The target is a protein-disulfide reductase from Paramecium, or possibly one domain of it.

Target sequence: MDNNFFGDTFVNKNGPCKIKLSDMKVIVLYFCASWCPPCVNFTPTLVEFYNDVNLETKQLEIIWVSQEESESQFKKYLEEMPWPAIPHNDKRIQQLVDKYEIKGIPTVTVLRKNGDVAKKNGKQDILKEGEGAYNLWEQLVNSE

Starting nanobody, numbered sequentially along the chain: EVQLVESGGGLVQAGGSLRLSCVASGITISDYAMAWYRQPPGNERDWVATIAIRYTLYADSVKGRFTVSRDNAKNTLYLQMNSLEPEDTATYYCWDFEDEIWGQGTLVTVSS

In silico complex, binder last:
Amino acid sequence: MDNNFFGDTFVNKNGPCKIKLSDMKVIVLYFCASWCPPCVNFTPTLVEFYNDVNLETKQLEIIWVSQEESESQFKKYLEEMPWPAIPHNDKRIQQLVDKYEIKGIPTVTVLRKNGDVAKKNGKQDILKEGEGAYNLWEQLVNSE
Amino acid sequence: EVQLVESGGGLVQAGGSLRLSCVASGITISDYAMAWYRQPPGNERDWVATIAIRYTLYADSVKGRFTVSRDNAKNTLYLQMNSLEPEDTATYYCWDFEDEIWGQGTLVTVSS
């Protein structure tokens, strides 16, 4: 996936950052907000999964597509995340919600290299299979 | 100063209905996510429902029975509770995610 597929403006808990998607085997969009307790309960599990999958070689990238309703909520919750986010109030947030037809949160959308959906919501894969969810997703994104 | 005042609690028979209100001052509730939580006797606070700009979310234990809503003209958050069960007995609180404040709570007792 081209590094600029989602644009070029991103932040992480350390400030503005660049993302490198072209070397990633699996790309995931994470739709969540801190006002959603199921999200708050799930995010630590996703952090553990992300760190475990990337332990030896970084192969999975997650981009947070925030549903926060203020800059202060966004900045606070970003501290809990090891992955980049689209900045708060960026028009790409609503564009991605519309494009991928997001109806609820938390949603873990797994993408093919061309930006098509490989798995609409991978949350249950992680809960059922742990790290094995990554292997399932890698097979899905490589199948055409 | 932001304040949240819950009301509408009371004693109700199992199977009955009750509507809780949370009147807010010092904040415009339509601009931010708001929630209902409940604290059963001797237990921790549990999430019940959230109303946000694009989403309404419910805990599994209340889904289909409870409805959260808001009246922007009255700056009031509501929780409509139907098909009440004894397990719904708790002090109910509204929560403001932006200012991170609680109301004082309103007690709901559901008798069998």

Every structure and every judgment about binding here is computed, not measured.

What does E98H do in the nanobody's CDR3? The starting design has no reliable pose, so Glu98 has no known partner. The mutant ranks about the same, and the starting design stays. His98 finds no lasting contact with the target.

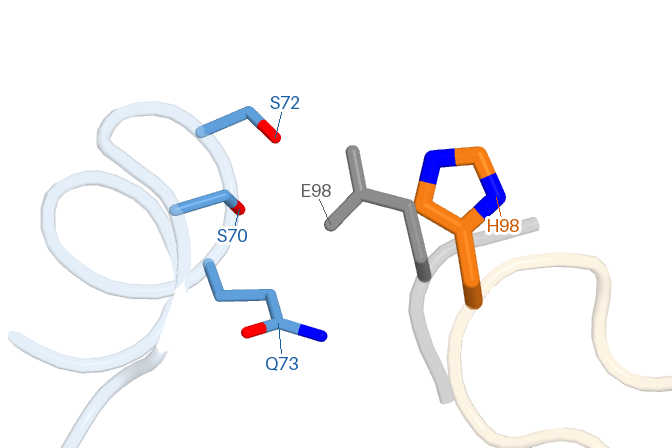
E98H near Ser70, Ser72 and Gln73, with the old side chain gray, the new one orange and target residues blue. These views use one predicted model apiece and draw its polar contacts as dashes; the description keeps to bonds found in a majority of the models.

How about F97L next door, where Phe97 likewise has no contacts we can trust? This mutant is a poorer predicted binder. Its placement is still uncertain, so contacts cannot explain the drop.

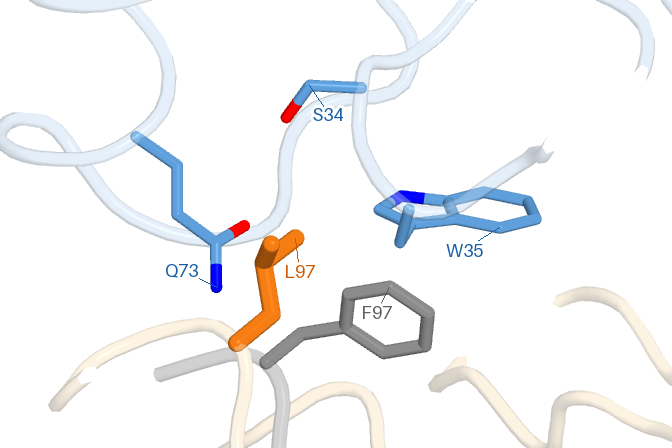
F97L beside the target's Ser34, Trp35 and Gln73.

And if F97M replaces the same ring with a flexible chain? It comes out behind the starting design in the prediction. Again no dependable pose emerges to tell us why.

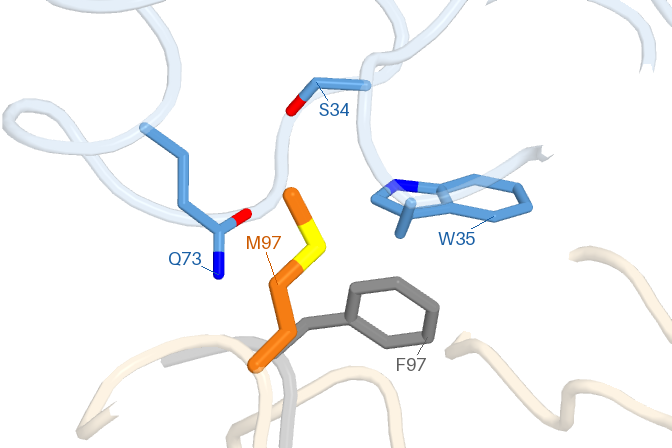
F97M with target residues Ser34, Trp35 and Gln73.

What happens in CDR2 with Y55F, which takes the hydroxyl off Tyr55, another residue without a defined partner? The mutant is a better predicted binder and becomes the best design so far. A pose now appears, with Phe55 against the target's Trp35, Gln67, Ile102, Lys103, Gly104 and Ile105. This largely nonpolar pocket probably suits a plain ring, whereas a hydroxyl may be costly to bury there.

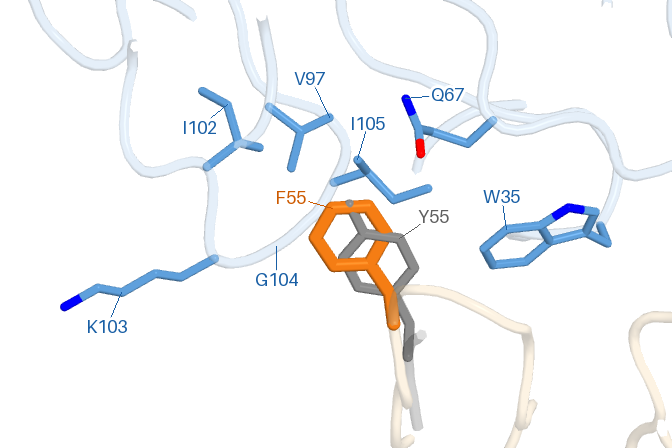
Y55F among the target's Trp35, Gln67, Val97 and Ile102 through Ile105.

Can F55I fill the pocket that Phe55 occupies? By the model, the mutant is far less likely to bind, and the pose becomes uncertain. Isoleucine is hydrophobic too, but its shorter, branched shape presumably cannot cover the same surface as a flat ring.

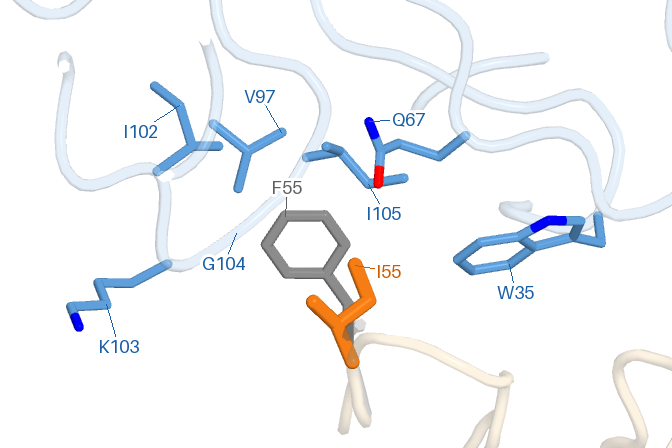
F55I with the target's Trp35, Gln67, Val97 and Ile102 through Ile105.

The binder's Arg54 hydrogen-bonds to the target's Gln67 and Gln94, so what should we expect of R54N? It ranks worse. Asn54 bonds to the same glutamines, so the contacts do not explain the loss. Arginine's length or charge may matter.

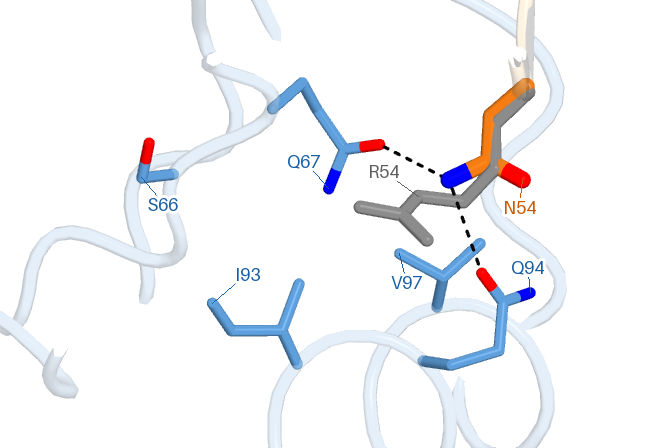
R54N near the target's Ser66, Gln67, Ile93, Gln94 and Val97.

What about F55L+E98D, which changes the ring in the pocket and shortens Glu98, now hydrogen-bonded to the target's Ser70? The pair is expected to reduce affinity greatly, and no reliable pose remains. Losing the ring is a plausible cause, but the shorter acid could also contribute.

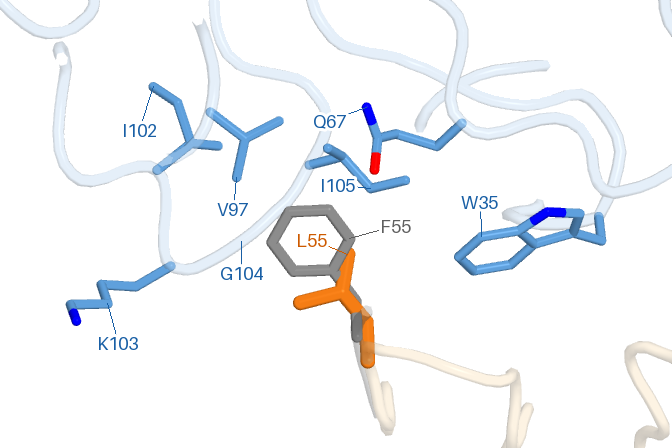
F55L, from F55L+E98D, with the target's Trp35, Gln67, Val97 and Ile102 through Ile105.

How does F55E fare, putting an acid where Phe55 meets the target's Trp35, Gln67 and Ile102 through Ile105? It falls far behind in the prediction. The model cannot settle on a placement, probably because a carboxylate loses the ring's packing and is costly to strip of water.

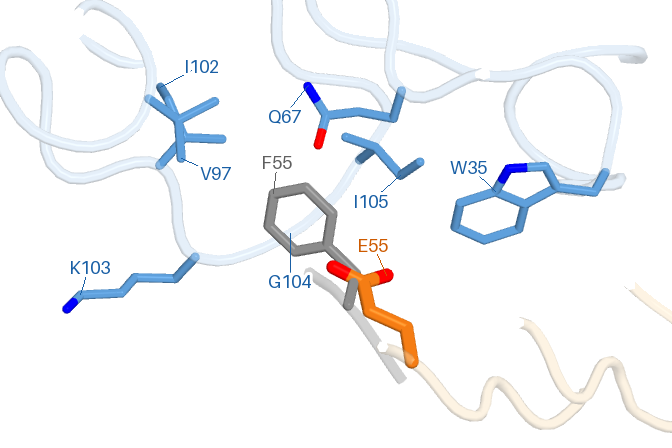
F55E among target residues Trp35, Gln67, Val97 and Ile102 through Ile105.

What comes of I53S+F97T? The binder's Ile53 rests against the target's Glu69 and hydrogen-bonds to it through the backbone, while Phe97 lies on the target's Trp35 and makes a backbone bond to Gln73. The mutant is a far better predicted binder, and both mutations carry forward.

Ser53 keeps the backbone bond and adds a side-chain hydrogen bond to Glu69. Thr97 still touches Trp35 but gives up the bond to Gln73. Elsewhere, the binder's Ala33 loses its backbone bond to Glu69, Thr50 loses its bond to the Trp35 backbone, and Phe55 leaves Trp35. A hydroxyl is a natural partner for an acid, and smaller side chains may let the loops settle differently, but neither mutation can be credited alone.

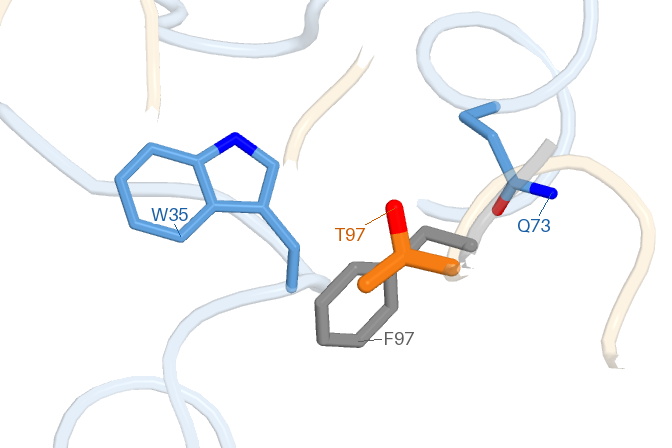
F97T, from I53S+F97T, beside the target's Trp35 and Gln73.

In this new best design so far, Phe55 sits against the target's Gln67 and Ile102 through Ile105. What does the neutral, polar swap F55Q do? It ranks far worse. Gln55 abandons those residues for Trp35, and the binder's Leu57 comes off the target's Ile105. The binder gains hydrogen bonds from the Ala33 backbone to Glu69 and from Glu98 to Gln73, but these apparently cannot pay for a vacated pocket.

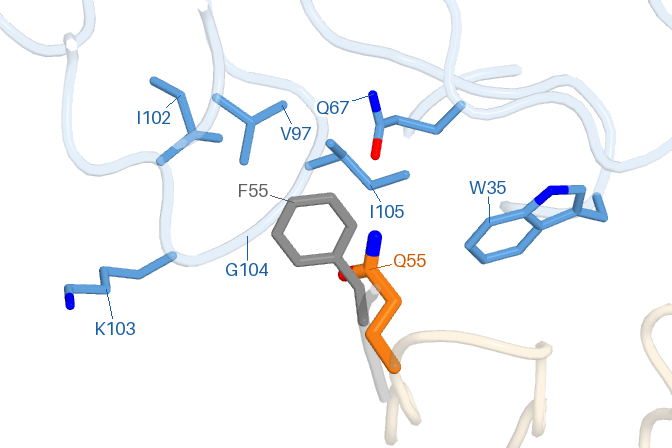
F55Q with the target's Trp35, Gln67, Val97 and Ile102 through Ile105.

Where does R54Q+L57D lead? Arg54 bonds to the target's Gln67 and Gln94 and leans on the latter, while Leu57 covers the target's Trp35, Cys36 and Ile105. The mutant is much less likely to bind, by the model. Gln54 keeps only the hydrogen bond to Gln94, and Asp57 merely grazes Cys36, Pro38 and Ile105. Both the lost polar contact and the charge beside a nonpolar patch could be responsible.

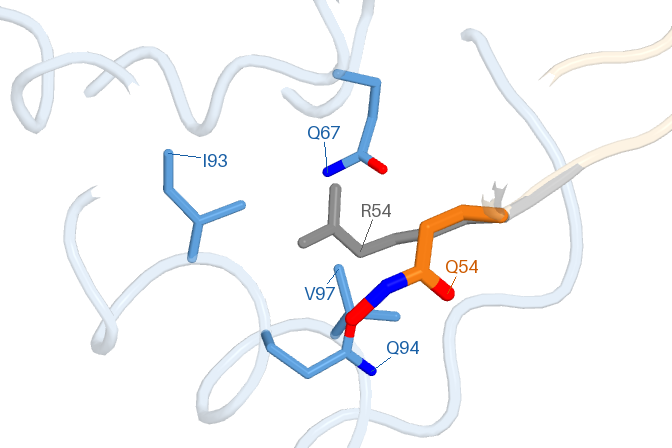
R54Q, from R54Q+L57D, near the target's Gln67, Ile93, Gln94 and Val97.

What if L57Y sets an aromatic ring where Leu57 meets the target's Trp35, Cys36 and Ile105? The mutant comes out far behind in the prediction and has no trustworthy pose. Tyrosine may simply be too bulky for the space.

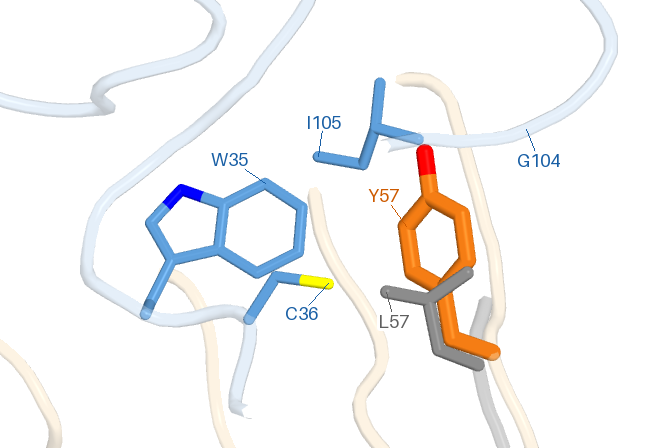
L57Y beside the target's Trp35, Cys36, Gly104 and Ile105.

Can serine, in R54S, stand in for the arginine that reaches the target's Gln67 and Gln94? This is a much poorer predicted binder. Ser54 bonds to Gln67 but loses all contact with Gln94, probably for lack of reach. A new hydrogen bond from the binder's Glu98 to the target's Gln73 does not make up for it.

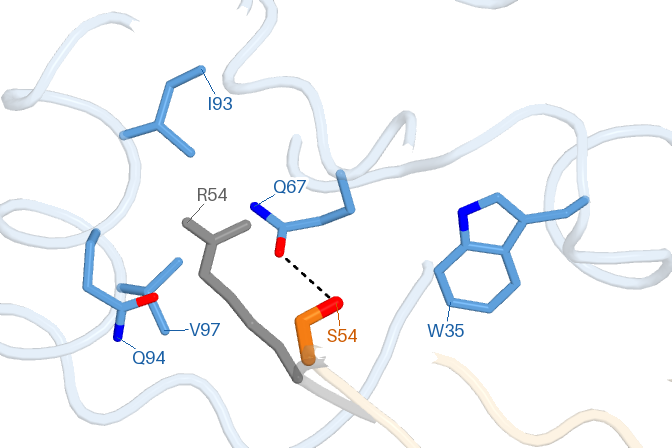
R54S with the target's Trp35, Gln67, Ile93, Gln94 and Val97.

What about F55L+E98I, with Phe55 in its pocket and Glu98 hydrogen-bonded to the target's Ser70 and Ser72? The mutant ranks far worse, and its placement is uncertain. Isoleucine's side chain cannot bond to the serines, and leucine lacks the ring's broad face. Since Leu55 is only ever tested alongside a change at position 98, its share of the loss is unknown.

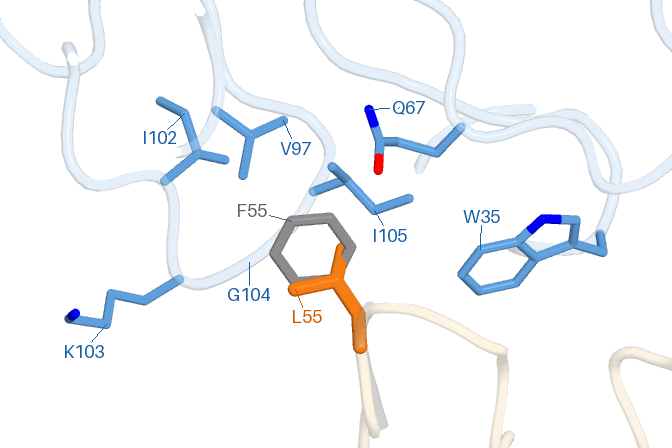
F55L, from F55L+E98I, among the target's Trp35, Gln67, Val97 and Ile102 through Ile105.

How does L57V, one carbon smaller, alter Leu57's fit against the target's Trp35, Cys36 and Ile105? It is expected to enhance affinity, and the mutant becomes the best design so far. Val57 keeps Trp35 and Cys36 and trades Ile105 for Pro38. The binder's Ala52 now meets the target's Glu69, while Glu100 loses a salt bridge to the target's Lys76. A compact hydrophobic side chain may let CDR2 sit more snugly.

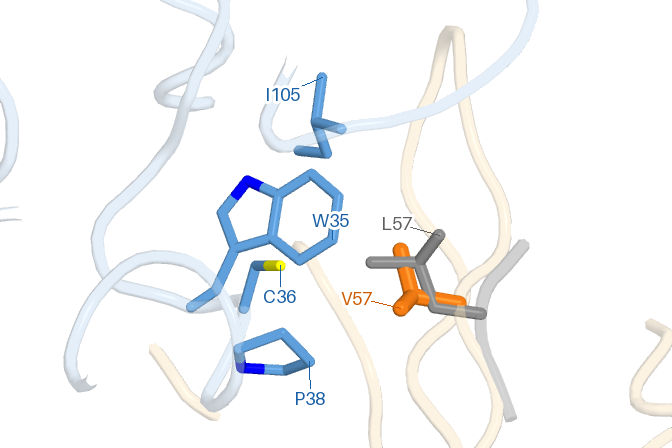
L57V next to the target's Trp35, Cys36, Pro38 and Ile105.

What follows from S53L+V57A, given that Ser53 bonds to the target's Glu69 and Val57 nestles against Trp35, Cys36 and Pro38? The pair is expected to reduce affinity sharply. Leu53 retains only the backbone bond, and Ala57 just brushes Trp35 and Cys36. The binder's Ala33 and Thr50 regain their earlier hydrogen bonds, but Ala52 leaves Glu69 and Thr97 leaves Trp35. The missing hydroxyl, the underfilled patch or both could be the cause.

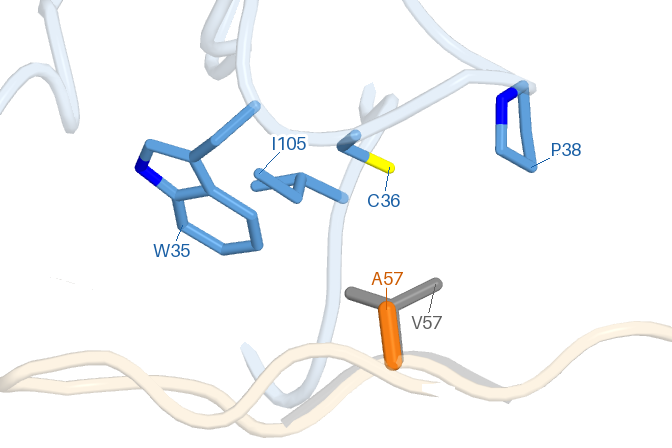
V57A, from S53L+V57A, with the target's Trp35, Cys36, Pro38 and Ile105.

Does reversing a charge with E100R matter, when Glu100 only skims the target's Lys76? The mutant comes out about level in the prediction, so Glu100 stays. Arg100 puts a positive charge near the lysine, but water probably screens the repulsion at this edge of the interface.

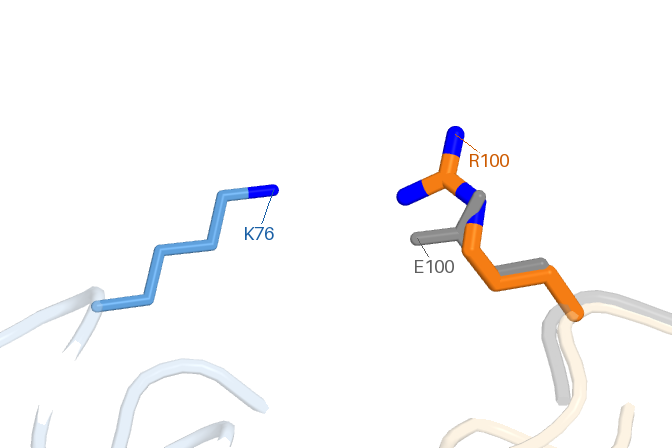
E100R near the target's Lys76.

The best design overall carries I53S+Y55F+L57V+F97T. It ranks far better than the start, and its predicted interface is confident.

Final sequence: EVQLVESGGGLVQAGGSLRLSCVASGITISDYAMAWYRQPPGNERDWVATIASRFTVYADSVKGRFTVSRDNAKNTLYLQMNSLEPEDTATYYCWDTEDEIWGQGTLVTVSS

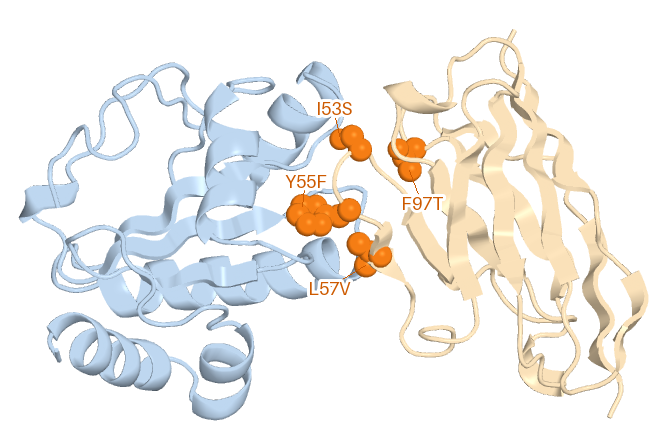
The final complex, with the target pale blue, the binder pale orange and side chains that differ from the start as orange spheres.

So what does this target want from a binder? The predictions favor an interface led by CDR2. Position 55 wants phenylalanine, which ends up against the target's Gln67, Val97 and Ile102 through Ile105. Position 54 does best with arginine, bonding to the target's Gln67 and Gln94. Position 57 prefers a compact hydrophobe, valine, against the target's Trp35, Cys36 and Pro38. Ser53, bonded to the target's Glu69, and Thr97, on its Trp35, are favored as a pair.

Around these, the binder's Ala33, Thr50 and Ala52 also lie against Trp35, and its framework Trp47 covers the target's Pro37 and Pro38, though none of them is varied here. Glu98 bonds to the target's Ser70 and Ser72, but its importance in the settled pose is never isolated. Position 100 appears to tolerate either charge.

The predictions argue against tyrosine, aliphatic or polar replacements at 55, shorter side chains at 54 and a bulky ring at 57. Aspartate or alanine at 57 and leucine at 53 are also suspect, although each is seen only alongside another mutation.